# Shaping a helical minibinder against the acetyltransferase EpsM

A proline, its side chain closed into a rigid nonpolar ring, sits between a pair of arginines and a phenylalanine near the end of our target, the acetyltransferase EpsM from Stieleria neptunia. That loop, with neighbouring strands and loops, forms the site for a 64-residue binder with two helices.

Target sequence: MSHTEVCETLYIFGGDSTALEIFETAERSFESSSIEIYHVVPANEGPDGERRINIERLDTHAEGRLGGYILSTANPAVRDSCRQTAEGLGLCPMSVIHPSATVSRTATIGNGVYVAAQAVVSAHAVVHDHVLINYHCVVGHHSEIGQDAVLNPGAKIGGRSAVGKRSLIGANSFVHQNRRIGDDVIVDAMTYVHQDIGDGLLISCRNKNGRPLRRPFFPRKAGD

Starting binder: DLYWDAEQAMKEMFKQLEEALKELKEEIEELKKKGDDSPEFKIAEEDYKIYKQSYKELKEILFG

Structure prediction before any mutation:
């Protein structure tokens, strides 16, 4: 459900280097508004500060505010946990796009998406919710990037390719055109992907035979 | 909350493989007590073989 009004606060879940970049980008992108921007971090990452809140105090801080949020961490379990906390407090996912990024007018960008400096999202690309697109990445024409996927710096997705949910494409890796990368895939840095990759696999240029490795699935239990 | 990259993800995968192998080994031992021809025993042994190969290859990638 879209709002016609700008959020009063933006909560960036994380305090890492990506979170610092998102903060700076949001300041530039929303400088004409009065939005207040905060990092939300676990208590063990230090005390509260002017623009930094421990996650255990987020409910009090967000009370009575029209708030947005964005996830900075690439860890899927942490992202899922943070998203549940934010949405449980009524915060809405908010996208942050660096002014130097090139996003085609025919591309679709979901909610809670970060598009970093000098990234390219090409014609008819579809970027789903909570995707992280780091600097110098390219999302090729007609490509689809699944929810919570992370493209690390310089990753290139060839045209008409698909990247599944929660998958991580390592720095400076290239996914050839017309390829399907499944869910929960890890692509190591500097890796050329020229084949389809099934769910839950790892592919790495450091593996001499080029064969994808099977990741263990989550524990098998009856009824879960 | 440090920067998460492919290297960190692979290290976590390595830990997950160690735990999966431990759990499968225990499952195989339990199933062997009930007879080693069951479908469950054969599935567990195949999973163990696959994960053990992934473990060995990932260990080489990460640690030489």
């Amino acid at each position: 459900m879209s709002h016609t009004e700008v959020c009063e606060t933006l909560y960036i879940f994380g305090g890492d280097s990506t979170a610092l970049e998102i903060f700076e980008t949001a300041e530039r992108s929303f400088e004409s508004s009065s939005i207040e921007i905060y990092h939300v971090v676990p208590a063990n990452e230090g005390p509260d500060g002017e623009r930094r809140i421990n996650i255990e105090r987020l409910d009090t801080h967000a009370e009575g505010r029209l708030g947005g949020y964005i996830l900075s961490t690439a860890n899927p379990a942490v992202r899922d946990s943070c998203r549940q906390t934010a949405e449980g407090l009524g915060l809405c996912p908010m996208s942050v796009i660096h002014p130097s990024a090139t996003v085609s007018r025919t591309a679709t960008i979901g909610n809670g998406v970060y598009v970093a400096a000098q990234a390219v999202v090409s014609a008819h690309a579809v970027v789903h919710d909570h995707v992280l697109i780091n600097y110098h990445c390219v999302v090729g024409h007609h490509s689809e990037i699944g929810q919570d996927a992370v493209l690390n710096p310089g990753a290139k997705i060839g045209g008409r390719s698909a990247v599944g949910k929660r998958s991580l494409i390592g720095a400076n890796s290239f996914v050839h055109q017309n390829r399907r990368i499944g869910d929960d895939v890890i692509v190591d840095a500097m890796t050329y992907v020229h084949q389809d990759i099934g769910d839950g696999l790892l592919i790495s240029c450091r593996n001499k035979n080029g064969r994808p490795l099977r990741r263990p699935f989550f524990p098998r239990k009856a009824g879960d | 909350d440090l920067y998460w990259d492919a290297e960190q993800a692979m290290k976590e995968m390595f830990k997950q493989l160690e735990e999966a192998l431990k759990e499968l080994k225990e499952e195989i031992e339990e199933l062997k007590k009930k007879g080693d021809d069951s479908p469950e025993f054969k599935i567990a042994e195949e999973d163990y073989k696959i994960y053990k190969q992934s473990y060995k290859e990932l260990k080489e990638i990460l640690f030489g």

Every structure and binding outcome here comes from computation rather than measurement. Each trial makes one mutation in the parent sequence, the best design up to that point.

## Trial 1: W4D

What happens when aspartate replaces Trp4 in the binder's opening loop?

Prediction: The modelled interaction gets weaker. Trp4 rests against the target's Ala74, Asn75 and Leu168, whereas Asp4 finds no lasting partner. The binder shifts, bringing its Asp5 to the target's Ala74 and Asn152, but its Ala6, Ala9 and Met13 give up contacts. The broad indole ring probably helps position this end.

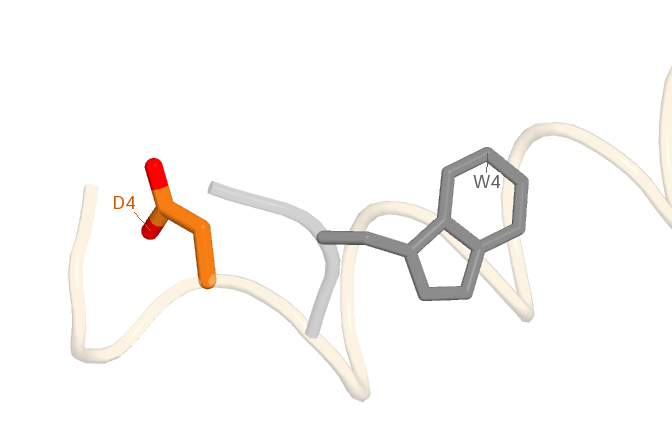
W4D with the old binder laid onto the new pose, the old side chain gray and the new one orange; target residues, blue in these close-ups, are too distant to appear. In every panel, a dashed line is a polar contact in that particular model; some don't hold up in repeat predictions, and the text doesn't count them.

## Trial 2: I61V

How does the second helix respond when its Ile61 is trimmed to valine?

Prediction: Predicted binding is reduced. Val61 keeps isoleucine's contacts with the target's Arg206 and Asn207, adding Ser204 and a backbone hydrogen bond to Arg206. In the first helix, however, Ala6, Ala9 and Met13 lose the target's Asp188, Ile186 and Leu202, respectively. Those distant losses may outweigh the local gains.

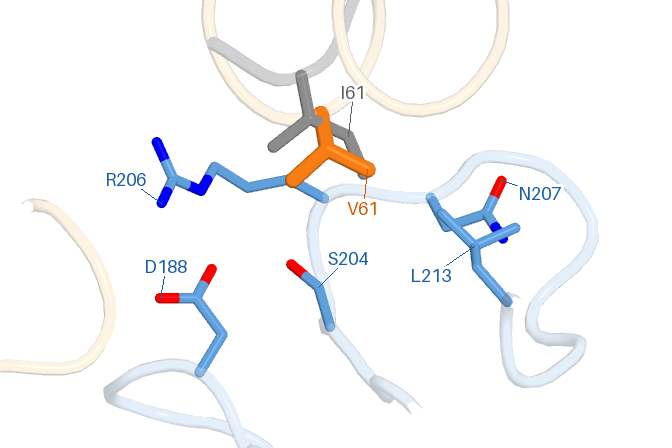
I61V beside the target's Ser204, Arg206 and Asn207.

## Trial 3: M13I

Can branched isoleucine stand in for flexible Met13 in the binder's first helix?

Prediction: Predicted binding is essentially unchanged. Met13 touches the target's Leu202 and Arg215; Ile13 keeps Arg215 and trades Leu202 for Ile186, while the binder's Leu58 picks up Leu202. Either hydrophobic shape seems to suit this greasy patch. The parent sequence retains methionine.

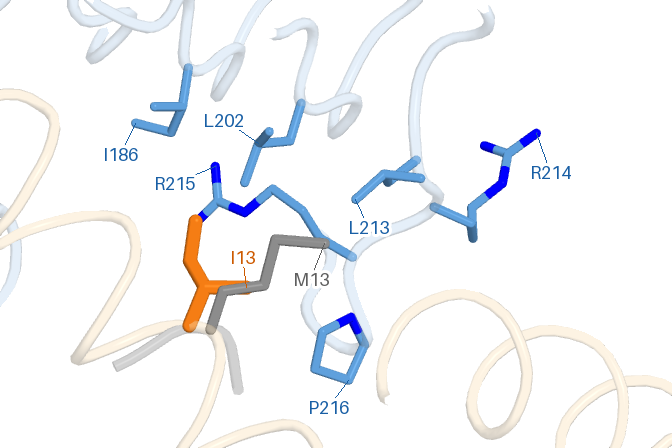
M13I among the target's Ile186, Leu202 and Arg215.

## Trial 4: S54K

What follows when Ser54, in the binder's second helix, becomes lysine?

Prediction: This is expected to be a far weaker binder. Ser54 hydrogen-bonds to the backbone of the target's Arg214. With lysine, the binder has no reliable modelled placement, so there are no new contacts to read. A long, positive side chain plausibly fits badly so close to an arginine-rich loop.

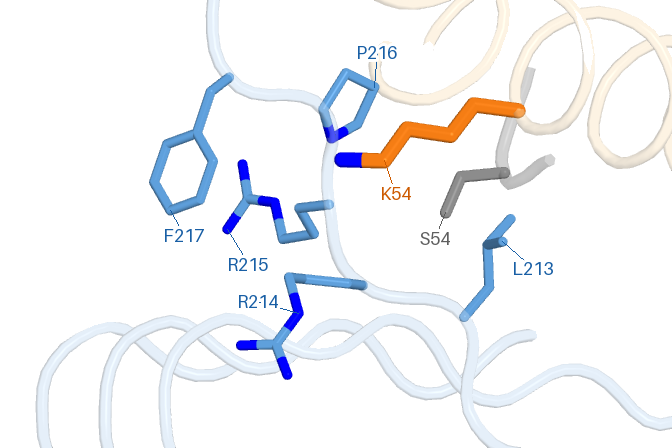
S54K with the target's loop from Leu213 to Phe217.

## Trial 5: Y51E

Suppose the binder's Tyr51, a turn earlier, becomes glutamate. What then?

Prediction: The modelled interaction weakens. Tyr51 lies against the target's Arg214 and Pro216 and hydrogen-bonds to the backbone of Phe217. Glu51 only grazes Pro216 and Phe217, and forms no salt bridge despite the nearby arginines. The binder's Ile50 and Ser54 also let go of Arg214, suggesting a looser hold on the loop.

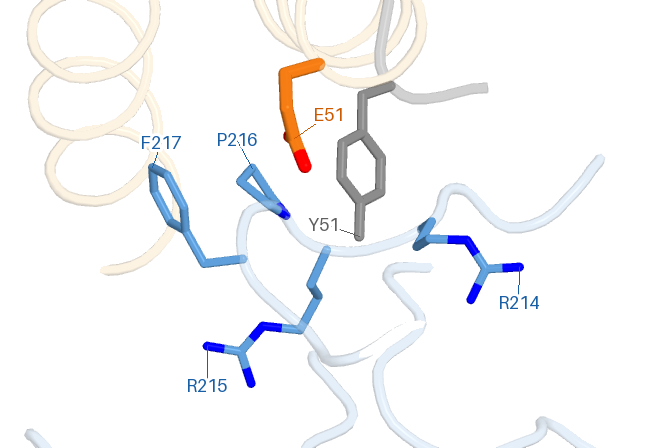
Y51E near the target's Arg214, Pro216 and Phe217.

## Trial 6: L17R

What does arginine do in place of Leu17 in the binder's first helix?

Prediction: Predicted binding is sharply reduced. Leu17 meets the ring of the target's Pro216, a natural nonpolar pairing, while the arginine variant cannot be placed with confidence. The likely difficulty is a positive charge aimed at a proline that follows the target's Arg214 and Arg215.

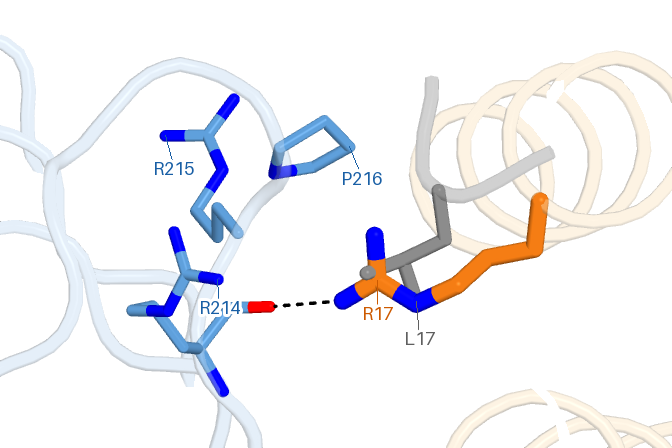
L17R facing the target's Arg214, Arg215 and Pro216.

## Trial 7: M10V

Does it matter if the first helix's Met10 is shortened to valine?

Prediction: A weaker binder is expected. Met10 spans the target's Asp188 and Leu202, but Val10 reaches only Leu202. The hydrogen bond from the binder's Ser54 to the target's Arg214 also disappears. Both side chains are hydrophobic, so methionine's reach is probably what counts.

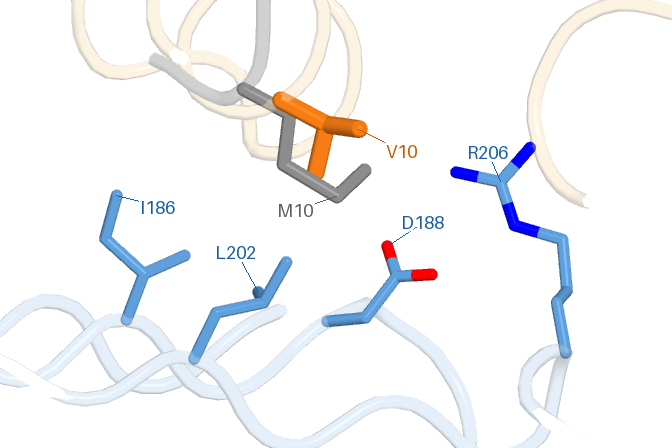
M10V near the target's Asp188 and Leu202.

## Trial 8: I43L

What comes of swapping Ile43 for its isomer leucine in the binder's second helix?

Prediction: The modelled interaction stays about the same. Neither side chain makes lasting contact with the target, so this conservative mutation has little to act on. The parent sequence keeps isoleucine.

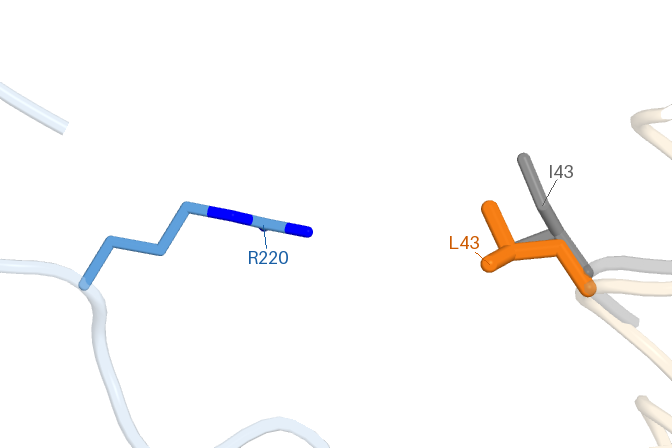
I43L with the target's Arg220.

## Trial 9: A9L

How does the first helix fare when its Ala9 grows into leucine?

Prediction: Predicted binding is reduced. Leu9 touches the target's Ile186, just as alanine does, but the binder moves. Contacts appear elsewhere, while its Met13, Ile50 and Tyr51 lose the target's Leu202, Arg214 and Pro216, respectively. The added bulk appears to push the helices out of position.

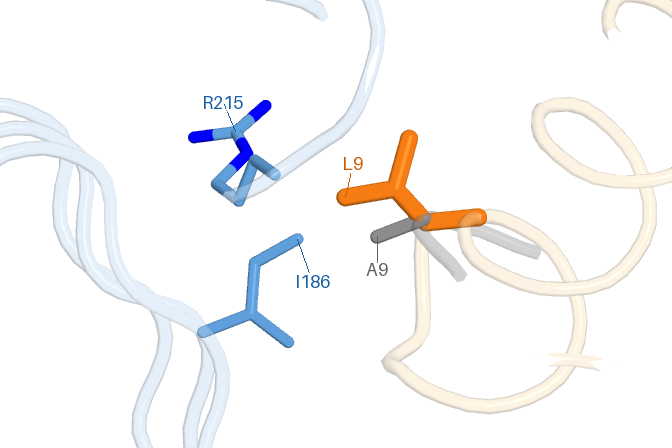
A9L beside the target's Ile186 and Arg215.

## Trial 10: Y51R

What if the binder's Tyr51 becomes arginine?

Prediction: Predicted binding is about level with that of the parent sequence, which keeps tyrosine. Like glutamate, Arg51 merely brushes the target's Pro216 and Phe217, and the binder's Ile50 and Ser54 lose Arg214. This time, though, its Ala6 gains a backbone hydrogen bond to the target's Asn152, and its Met13 reaches Leu213. These gains may compensate, but the local contacts do not explain why the two charges differ.

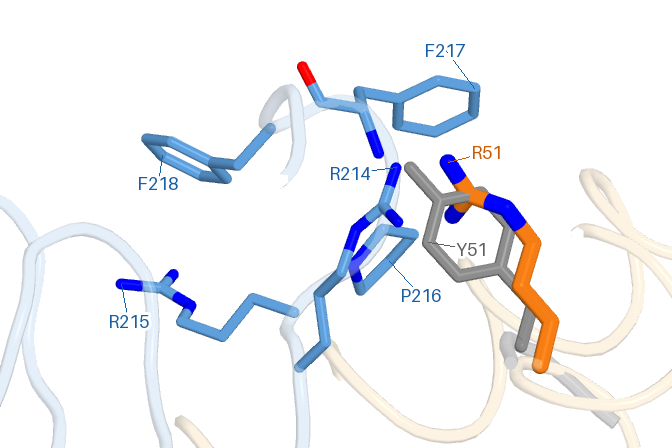
Y51R with the target's loop from Arg214 to Phe218.

## Trial 11: E57I

What is the effect of isoleucine in place of Glu57 in the binder's second helix?

Prediction: The modelled interaction becomes weaker. Glu57 hydrogen-bonds to the target's Asn207, forms a salt bridge with Arg211 and leans on Leu213. Ile57 keeps only Leu213, and the binder's Ala6, Ala9 and Ile50 lose contacts too. A branched hydrocarbon may be poorly suited to these polar, positive surroundings.

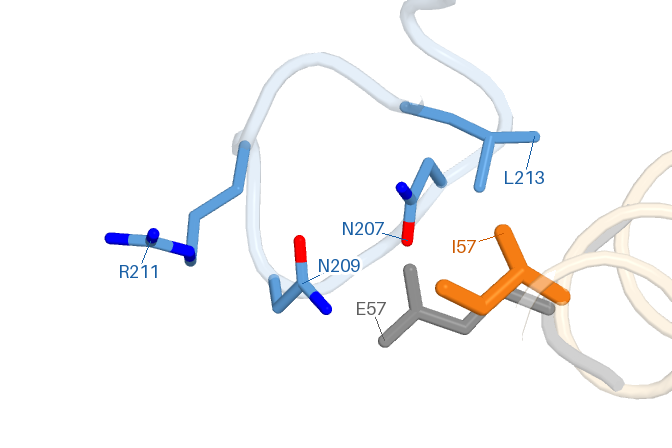
E57I among the target's Asn207, Arg211 and Leu213.

## Trial 12: Y51I

And how does isoleucine do in place of the binder's Tyr51?

Prediction: Predicted binding is improved, and Y51I enters the parent sequence. Ile51 gives up the hydrogen bond to the target's Phe217 but, unlike glutamate or arginine, stays against Arg214 and Pro216. The binder's Ala6 also gains its backbone hydrogen bond to the target's Asn152. Compact nonpolar contact with the loop seems more useful here than tyrosine's hydroxyl.

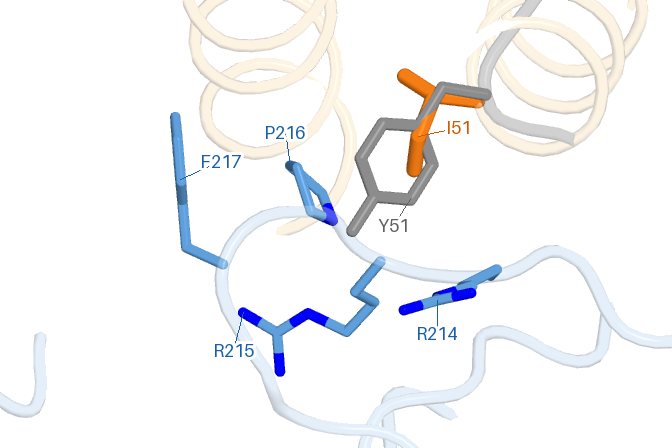
Y51I beside the target's Arg214, Pro216 and Phe217.

## Trial 13: L17Y

With Ile51 in place, what happens when the binder's Leu17 becomes tyrosine?

Prediction: The modelled interaction gets stronger, so L17Y is carried forward too. Tyr17 keeps leucine's contact with the target's Pro216 and adds a hydrogen bond to the backbone of Arg214. The binder's Met13 now reaches Pro216 as Ile51 leaves it, and its Ser54 settles against the target's Leu213 and Arg214. Tyrosine probably suits this spot because it offers a ring for the proline and a hydrogen bond without arginine's charge.

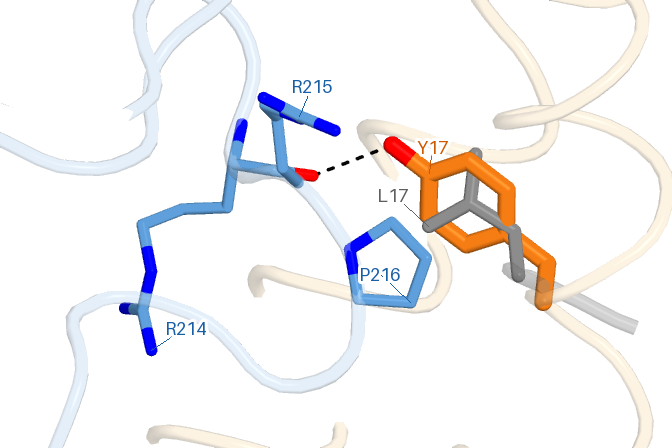
L17Y facing the target's Arg214, Arg215 and Pro216.

## Trial 14: A6E

What does glutamate bring in place of Ala6, early in the binder's first helix?

Prediction: A much weaker binder is expected. Ala6 touches the target's Asp188 and hydrogen-bonds through its backbone to Asn152. Glu6 also has both partners, adding Gly170, Ala189 and a hydrogen bond to the target's backbone at Ala171. The fuller set of contacts does not explain the drop. One possible cause is the cost of enclosing a negative charge beside Asp188.

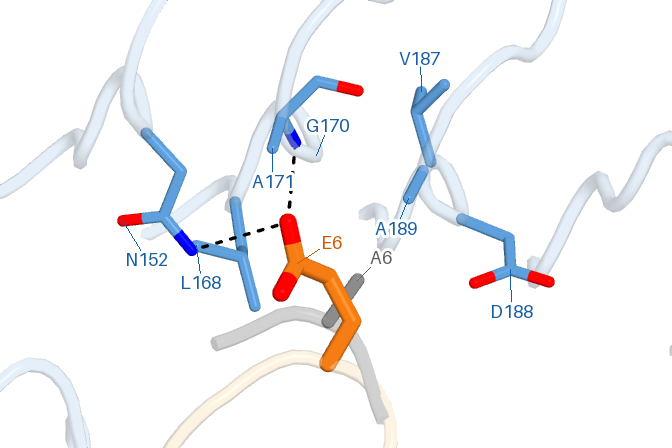
A6E among the target's Asn152, Gly170, Ala171, Asp188 and Ala189.

## Trial 15: E57D

What if the binder's Glu57 is shortened to aspartate?

Prediction: Predicted binding shows no real change, and glutamate stays. Like isoleucine, Asp57 touches the target's Leu213 but loses the bonds to Asn207 and Arg211. Those bonds therefore cannot by themselves explain the isoleucine result. Negative charge near the arginine may be enough, although the two mutations were made in different parent sequences.

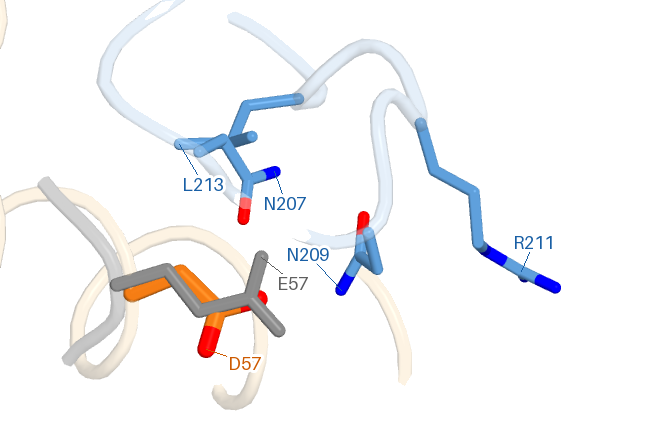
E57D among the target's Asn207, Arg211 and Leu213.

## Trial 16: I50T

How does threonine compare with Ile50 in the binder's second helix?

Prediction: The modelled interaction is much the same. Ile50 lies along the target's Arg214, which the smaller, more polar Thr50 scarcely reaches. This contact seems to contribute little on its own. The parent sequence keeps isoleucine.

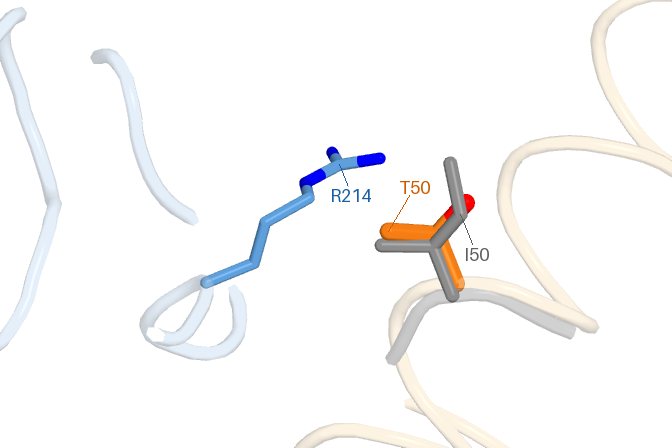
I50T beside the target's Arg214.

## The resulting design

The best design carries Y51I and L17Y. It is expected to be a far stronger binder than the starting design, and its interface is modelled with confidence.

Final binder: DLYWDAEQAMKEMFKQYEEALKELKEEIEELKKKGDDSPEFKIAEEDYKIIKQSYKELKEILFG

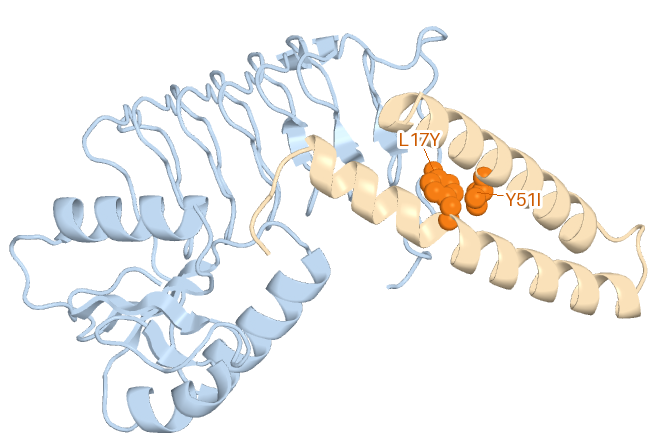
The whole final complex, with the target pale blue, the binder pale orange and the side chains changed by Y51I and L17Y as orange spheres.

## What this target wants from a binder

The predictions favor a close hold on the target's loop from Leu213 to Phe217. On the binder, that means tyrosine at 17 to cover Pro216 and bond to the Arg214 backbone, small polar serine at 54 to meet the same backbone, and compact hydrophobic isoleucine at 51.

Against the target's Ile186, Asp188 and Leu202, they favor long methionine at binder position 10, methionine or isoleucine at 13, and small alanines at 6 and 9. Tryptophan at 4 and isoleucine at 61 appear to steady the ends, and either acidic residue serves at 57. Positions 43 and 50 tolerate the modest changes tried.

The predictions argue most strongly against arginine at 17, lysine at 54 and glutamate at 6. They also disfavor glutamate at 51, isoleucine at 57, added bulk at 9 and smaller side chains at 4, 10 and 61. Extra contacts at one position are no guarantee of stronger predicted binding, so judge each mutation by its charge, its fit and its effect on the rest of the interface.